Interviewer: Which surface of the target does the binder cover?

Designer: Mainly one helix of Pleckstrin homology-like domain family A member 2, from jawed vertebrates. The second and third helices of a 75-residue minibinder lie along it. Every structure and outcome here is a prediction, untested by experiment.

Interviewer: The target sequence is: MKTPGEVLREGELEKRSDSLFQLWKKKRGVLTPDRLSLFPAGAGARPKELRFHSILKVDCVERTGKYVYFTIVTTDRKEIDFRCAGESCWSAAITLALIDFQNRRALQDFRGRQERAAPAPAPPGPRSS

The starting binder is: SIDYKAEVRKLLARLKDLAARAEGDARIASAIERVMEMAGAAIESDDEDEVRRFYHQIKEQVKIFAGYVEELENN

Folding the sequences together gives this model.
Amino acid sequence: MKTPGEVLREGELEKRSDSLFQLWKKKRGVLTPDRLSLFPAGAGARPKELRFHSILKVDCVERTGKYVYFTIVTTDRKEIDFRCAGESCWSAAITLALIDFQNRRALQDFRGRQERAAPAPAPPGPRSS
Amino acid sequence: SIDYKAEVRKLLARLKDLAARAEGDARIASAIERVMEMAGAAIESDDEDEVRRFYHQIKEQVKIFAGYVEELENN
Repeated sequence: MKTPGEVLREGELEKRSDSLFQLWKKKRGVLTPDRLSLFPAGAGARPKELRFHSILKVDCVERTGKYVYFTIVTTDRKEIDFRCAGESCWSAAITLALIDFQNRRALQDFRGRQERAAPAPAPPGPRSS
Repeated sequence: SIDYKAEVRKLLARLKDLAARAEGDARIASAIERVMEMAGAAIESDDEDEVRRFYHQIKEQVKIFAGYVEELENN
């Protein structure tokens, strides 16, 4: 199921497993303006959703000849490790989308504050006659 | 005491320079232009805490774009 937003990037990356063995698992990533969705390889499995509201930053950790490694840090300080093919540019795509989300949120808050500070339009006065 | 609006104006000038230097990558250039919109809102804000928050956010984003633009220029 796609998120309501426009798909910015779709493709393969690997997430480090949360299990004891911490193996790399292939995921199909779907990047939208408000989240990264991670679909496991199996059909019908529920995606893991990483909403930008809960993401603090993306750290590019290391580049080898085969992989780029990066970490998404959540606002509650959890670290989710990823790697992808060097030419796939996943880290940059996620970073640019996160920046855009943060800025749209800040502008929405700014506009909302200005609307609350402005006088409401006067309703038409009641007529007495 | 820091004049955060003056600091945001300095960051906006840097963003304009970075946007011009990013012409080789429309994705990066468009992202920078959207940050310039936020800088404009910060300059217009009458809430000192909001301006300070915008300043710190924009400052961090300028560092990121400077890195991407440098990479673009070196490739």

What does that helix offer?

Designer: The target presents a largely hydrophobic patch at Ala92, Thr95, Leu96 and Ile99, then a polar middle at Asp100 and Asn103. Beyond lie the hydrophobic Ala106, Leu107 and Phe110, bordered by Arg111 and Arg113.

Interviewer: How does the binder fare with Asp47→Gln/Gln57→Tyr?

Designer: Computed binding goes down sharply, with no reliable placement on the target. Originally, loop residue Asp47 only grazes target Arg113, while Gln57 in helix 3 hydrogen-bonds to target Asn103. Trading that amide for a bulky ring may be the costlier substitution.

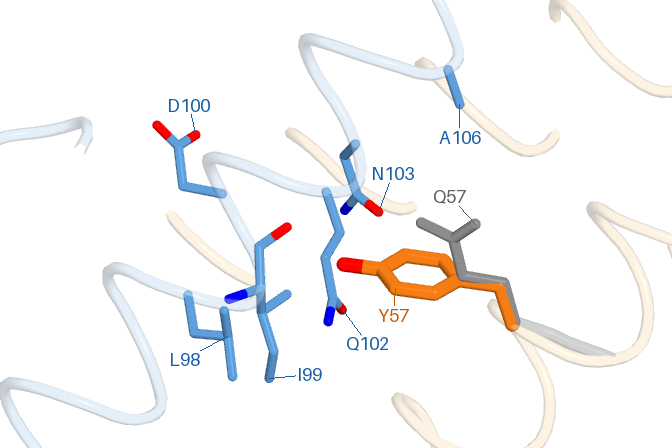
Gln57→Tyr overlaid on the earlier pose near target Gln102 and Asn103, with the old side chain gray, the new one orange and target residues blue. In every panel, a dashed line is a polar contact in that particular model; the discussion ignores those that don't recur across predictions.

Interviewer: What about Arg34→His/Phe54→Tyr?

Designer: This candidate is predicted to bind far worse, and its position is uncertain. Arg34 in helix 2 normally forms a salt bridge with target Asp100, and Phe54 in helix 3 rests on target Ala106. Histidine, shorter and mostly neutral, probably cannot replace that bridge, though the tyrosine may contribute.

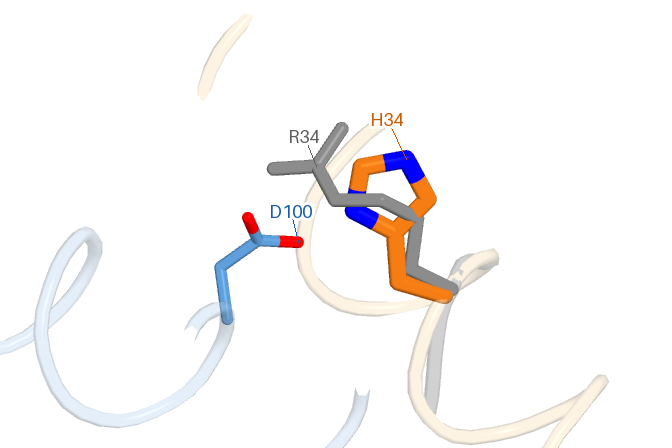
Arg34→His overlaid on the earlier pose beside target Asp100.

Interviewer: And Ala41→Trp/Phe65→Leu?

Designer: It scores far below the start and finds no convincing arrangement. Beforehand, Ala41 in helix 2 sits against target Phe110, and Phe65 in helix 3 covers target Leu96 and Ile99. Tryptophan may be too large for a space that suits a methyl group.

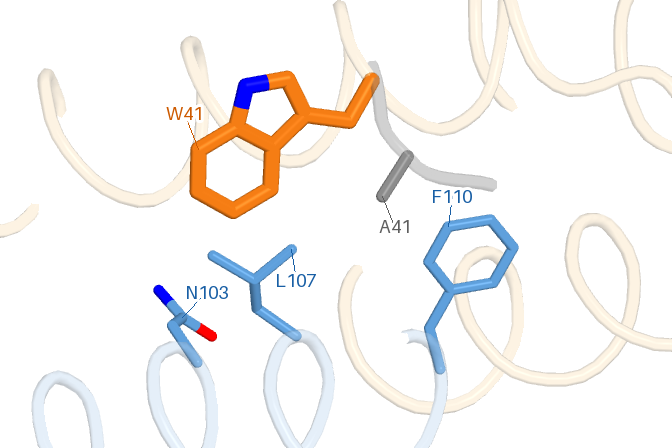
Ala41→Trp with target Asn103, Leu107 and Phe110.

Interviewer: What does Asp47→Glu/Ile64→Asn do?

Designer: The modelled interaction gets much weaker, leaving no dependable pose. The loop substitution keeps its charge, so suspicion falls on Ile64 in helix 3, which lies against target Ile99. A polar amide is usually a poor partner for a hydrocarbon side chain.

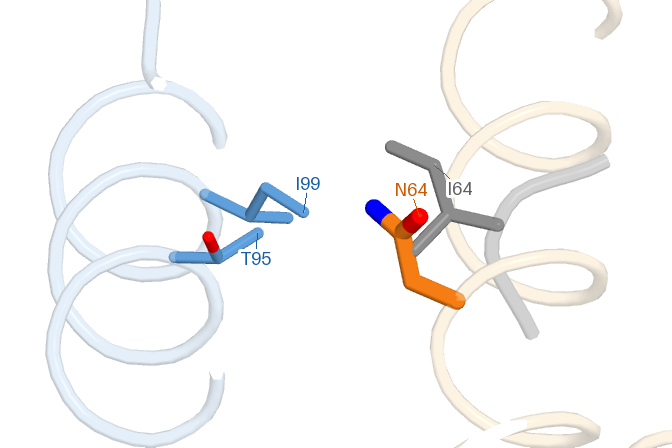
Ile64→Asn with target Thr95 and Ile99.

Interviewer: How about Tyr68→Met?

Designer: Computed binding goes up, making this the incumbent, the design that later candidates build on and are compared with. Methionine in helix 3 meets the same target residues as tyrosine: Ala92, Thr95 and Leu96. Its flexible, nonpolar chain may fit them more comfortably. Binder Met38 also gains contact with target Leu107.

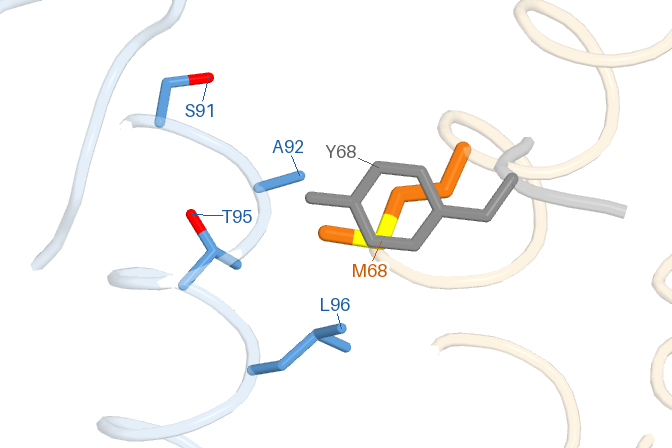
Tyr68→Met with target Ala92, Thr95 and Leu96.

Interviewer: What happens with Ile28→Leu/Met38→Leu?

Designer: It is expected to be a much stronger binder, and both helix 2 substitutions carry forward. Position 28 only brushes target Leu96 either way. Position 38 shifts from target Asn103 and Leu107 to Ala106 and Leu107, while binder Gln61 gains a hydrogen bond to target Gln102. Leucine plausibly suits that more hydrophobic setting, but neither substitution can take sole credit.

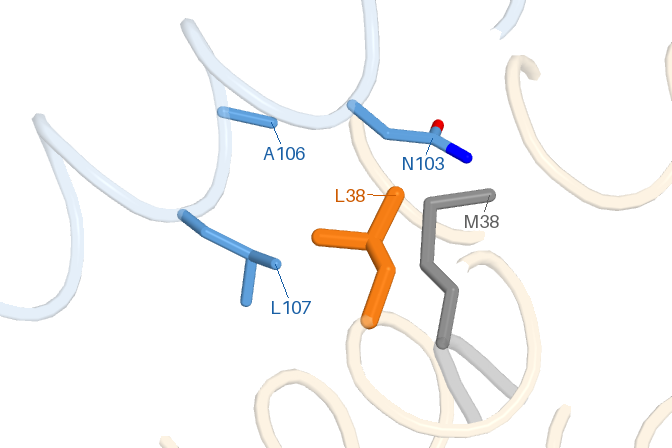
Met38→Leu with target Asn103, Ala106 and Leu107.

Interviewer: And Glu48→Asn/Phe65→Lys, both in helix 3?

Designer: That scores far below the incumbent and cannot be placed with confidence. Glu48 has no consistent target partner, whereas Phe65 leans on target Ile99. Putting a charge against that hydrophobic patch seems the likelier problem.

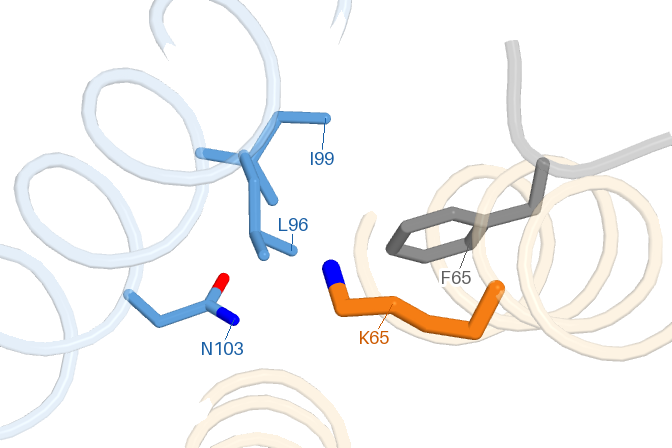
Phe65→Lys with target Leu96, Ile99 and Asn103.

Interviewer: What does Phe54→Trp give?

Designer: Computed binding stays about level, so phenylalanine remains. Both rings contact target Ala106 and Phe110. Binder Arg34 gains contacts with target Asn103, Arg104 and Leu107, but binder Leu38 loses target Ala106, and the bond to target Gln102 disappears. These shifts may cancel.

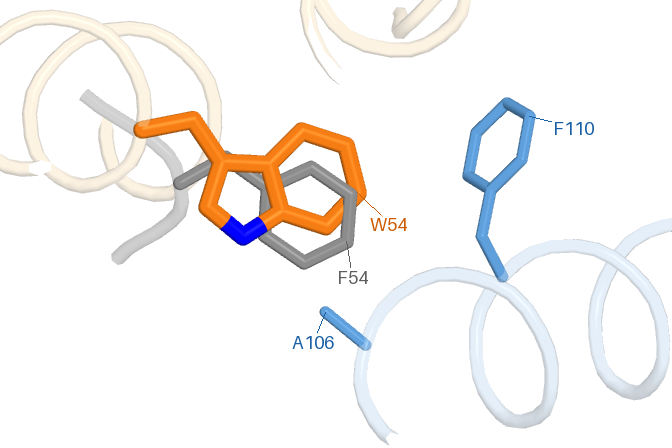
Phe54→Trp with target Ala106 and Phe110.

Interviewer: How does Ala41→Ile/Gln61→Ile compare?

Designer: It is predicted to bind much worse, without a trustworthy pose. In the incumbent, Gln61 in helix 3 touches target Ile99 and hydrogen-bonds to target Gln102 and Asn103. An isoleucine side chain cannot make those bonds, and at position 41 it might also crowd target Phe110.

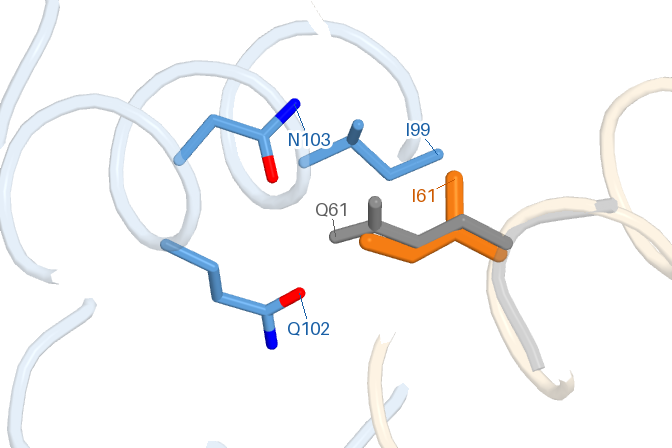
Gln61→Ile overlaid on the earlier pose near target Ile99, Gln102 and Asn103.

Interviewer: What about Arg34→Asn/Glu50→Ser?

Designer: The modelled interaction hardly changes, and neither is kept. Asn34 replaces the salt bridge to target Asp100 with a hydrogen bond. Ser50 in helix 3 still touches target Phe110 but loses the bridge to target Arg113, which now has the like-charged binder Arg53 nearby. A new bridge from binder Arg27 to target Asp100 may compensate.

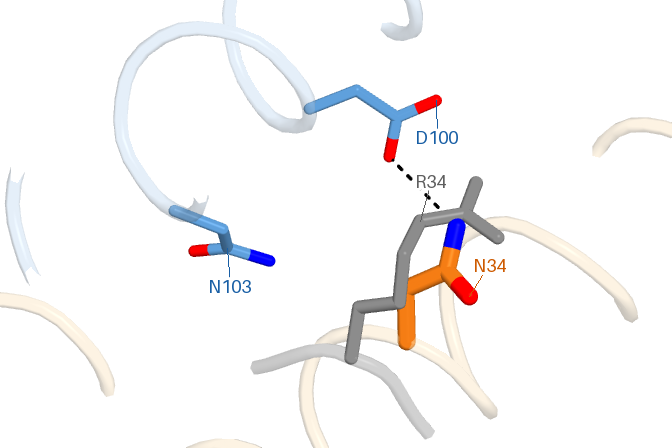
Arg34→Asn with target Asp100 and Asn103.

Interviewer: And Arg27→Asp/Val35→Phe, in helix 2?

Designer: Computed binding falls steeply, and the placement becomes unreliable. Arg27 otherwise lies against target Ala93 and Leu96, near the positive target Arg9, while Val35 skims target Ile99 and Asn103. Aspartate would remove the like-charge pairing, but its short, charged side chain may pack poorly, or phenylalanine may not fit.

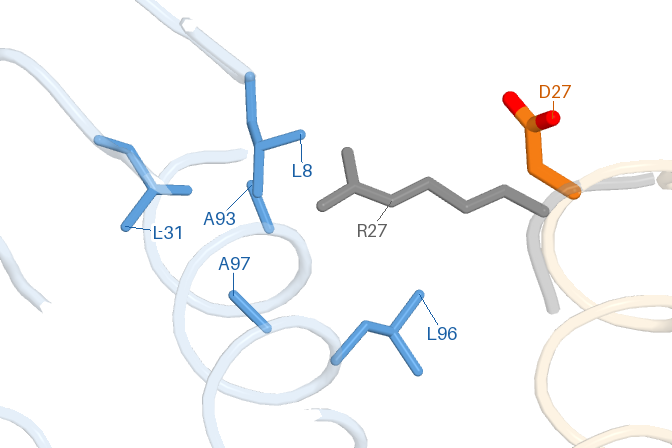
Arg27→Asp overlaid on the earlier pose near target Leu8, Ala93 and Leu96.

Interviewer: What does Ala41→Val do by itself?

Designer: It scores about the same as the incumbent, which stays. Valine meets target Phe110 just as alanine does, suggesting room for a little extra bulk but no reward for it.

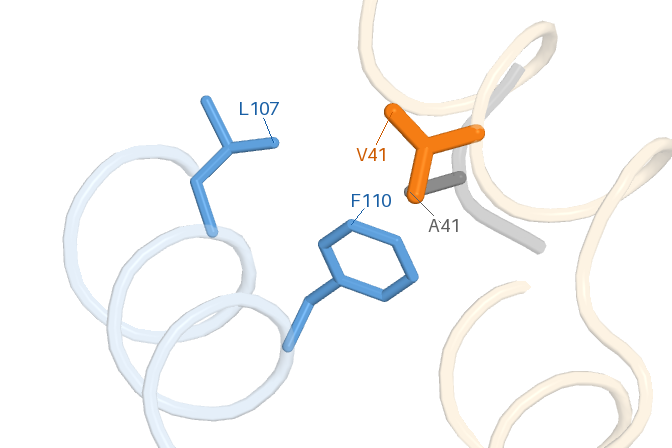
Ala41→Val with target Leu107 and Phe110.

Interviewer: How about Arg34→Tyr/Phe54→Leu?

Designer: This is expected to be a far weaker binder. Tyr34 gives up the salt bridge to target Asp100 and lies against target Asn103, Arg104 and Leu107. Leu54 loses target Phe110 and scarcely reaches Ala106. Binder Arg27 picks up a bridge to target Asp100 and binder Leu38 touches target Asn103, apparently without offsetting the combined losses.

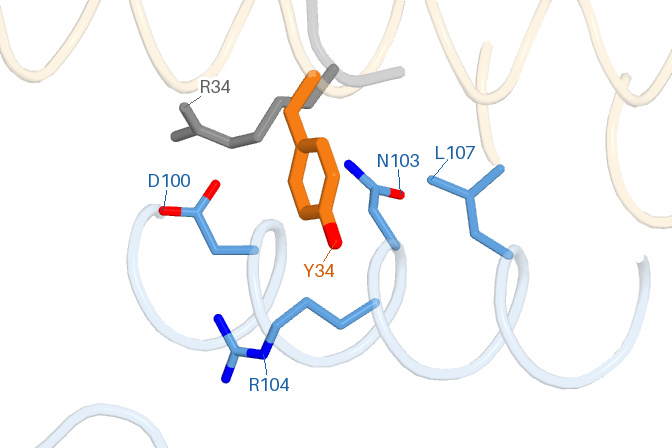
Arg34→Tyr with target Asp100, Asn103, Arg104 and Leu107.

Interviewer: And Phe65→Ile?

Designer: Predicted binding is essentially unchanged, so the incumbent holds. Isoleucine only grazes target Ile99, where phenylalanine makes firm contact, and binder Arg34 gains target Asn103. The aromatic ring seems dispensable here.

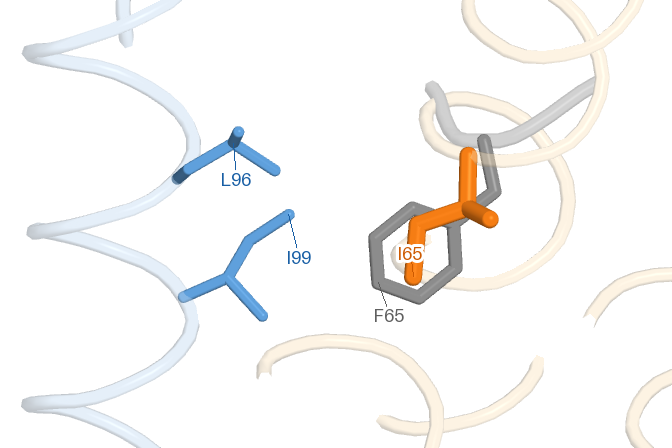
Phe65→Ile with target Leu96 and Ile99.

Interviewer: What happens with Phe54→Arg?

Designer: It scores roughly level and is not adopted. Arginine loses target Phe110 and only skims Ala106, and the bond to target Gln102 goes. Binder Ala31, however, settles against target Leu96 and Asp100. Losing this ring is therefore unlikely to explain the Arg34→Tyr/Phe54→Leu result alone.

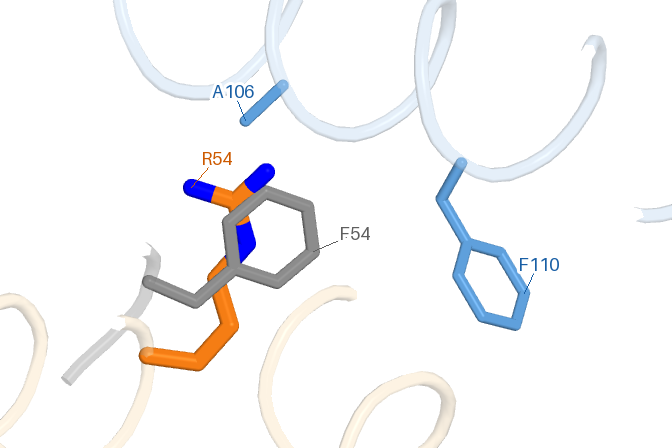
Phe54→Arg with target Ala106 and Phe110.

Interviewer: How does Glu37→Lys/Gln61→Ile fare?

Designer: The modelled interaction gets far weaker, with no settled arrangement. Glu37 in helix 2 normally touches target Leu107 and pairs with target Arg111, which lysine would tend to repel. Both candidates carrying Ile61 fare badly, suggesting the glutamine's hydrogen bonds matter, though neither isolates it.

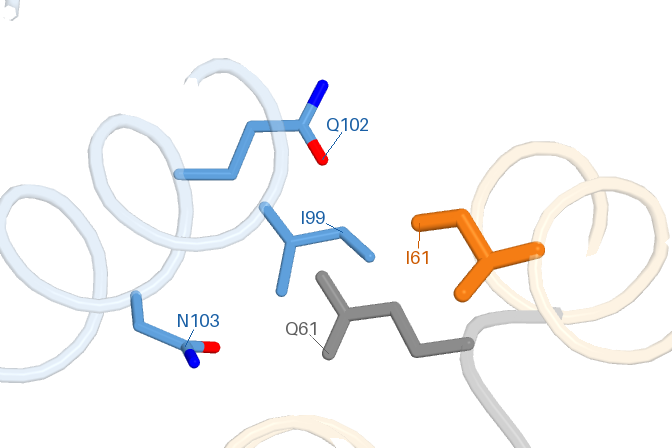
Gln61→Ile with target Ile99, Gln102 and Asn103.

Interviewer: What about Arg27→Leu/Phe65→Tyr?

Designer: Computed binding holds steady, and neither carries forward. Position 27 leaves target Ala93, Leu96 and Arg9 for Leu8 on a target strand, while Tyr65 retains target Ile99. Binder Ala31 and Arg34 gain packing, perhaps balancing what is lost: binder Leu38's contact with target Ala106, and the hydrogen bonds from binder Gln57 and Gln61 to target Asn103 and Gln102, respectively.

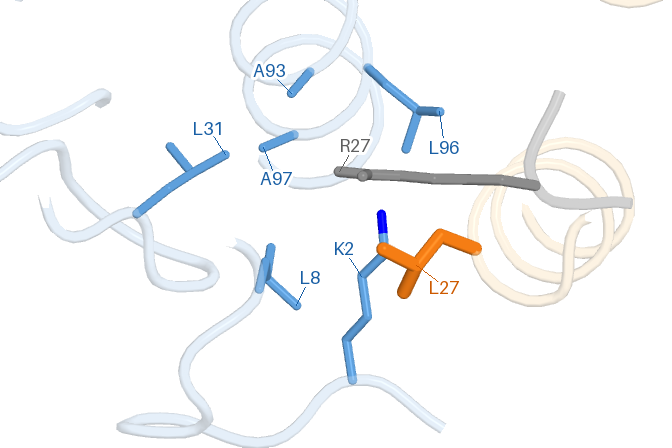
Arg27→Leu with target Leu8, Ala93 and Leu96.

Interviewer: And Ala31→Val/Val35→Ala?

Designer: This candidate is predicted to bind better and becomes the incumbent. Where Ala31 only brushes target Leu96 and Asp100, valine presses against both and Ile99. One turn along helix 2, position 35 loses its faint contact with target Ile99 and still skims Asn103. Binder Arg34 gains target Arg104 and Leu107, although the bond to target Gln102 is lost. Redistributing bulk may seat the helix better, with credit going to the pair.

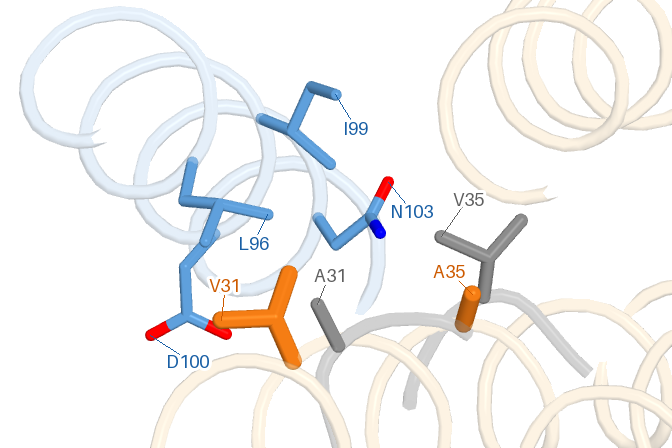
Ala31→Val/Val35→Ala with target Leu96, Ile99, Asp100 and Asn103.

Interviewer: Which design comes out best overall?

Designer: The one carrying Ile28→Leu/Ala31→Val/Val35→Ala/Met38→Leu/Tyr68→Met. It is predicted to bind far better than the start, with a confidently modelled interface.

Its sequence is: SIDYKAEVRKLLARLKDLAARAEGDARLASVIERAMELAGAAIESDDEDEVRRFYHQIKEQVKIFAGMVEELENN

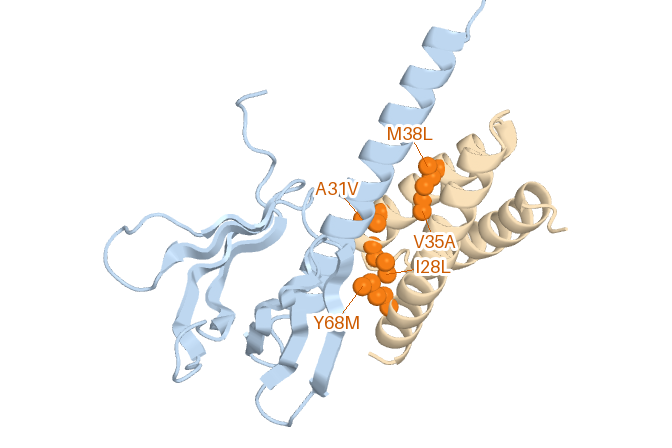
The final complex, with the target pale blue, the binder pale orange and side chains that differ from the start as orange spheres.

Interviewer: So what does this target want from a binder?

Designer: The predictions favor nonpolar side chains over both hydrophobic patches. Binder Leu28, Val31, Ile64, Phe65 and Met68 cover the area around target Leu96 and Ile99, with a small Ala35 alongside. Binder Leu38, Ala41 and Phe54 cover target Ala106, Leu107 and Phe110.

Between and beyond those patches, they favor matched polar partners: binder Gln57 and Gln61 for target Asn103, binder Arg34 for target Asp100, binder Glu37 for target Arg111, and binder Asp46 and Glu50 for target Arg113. Not every contact is essential. The binder tolerates Asn34 with Ser50, valine at 41, tryptophan or arginine at 54, and isoleucine at 65.

The predictions argue against polar or charged replacements such as Asn64 and Lys65, large rings at 35 or 41, charge reversals at 27 or 37, histidine or tyrosine at 34, and trading the glutamines for Tyr57 or Ile61. Those cautions are inferences, since each comes from paired substitutions. What the predictions favor most is modest reshaping of the hydrophobic surface, with the polar partners left in place.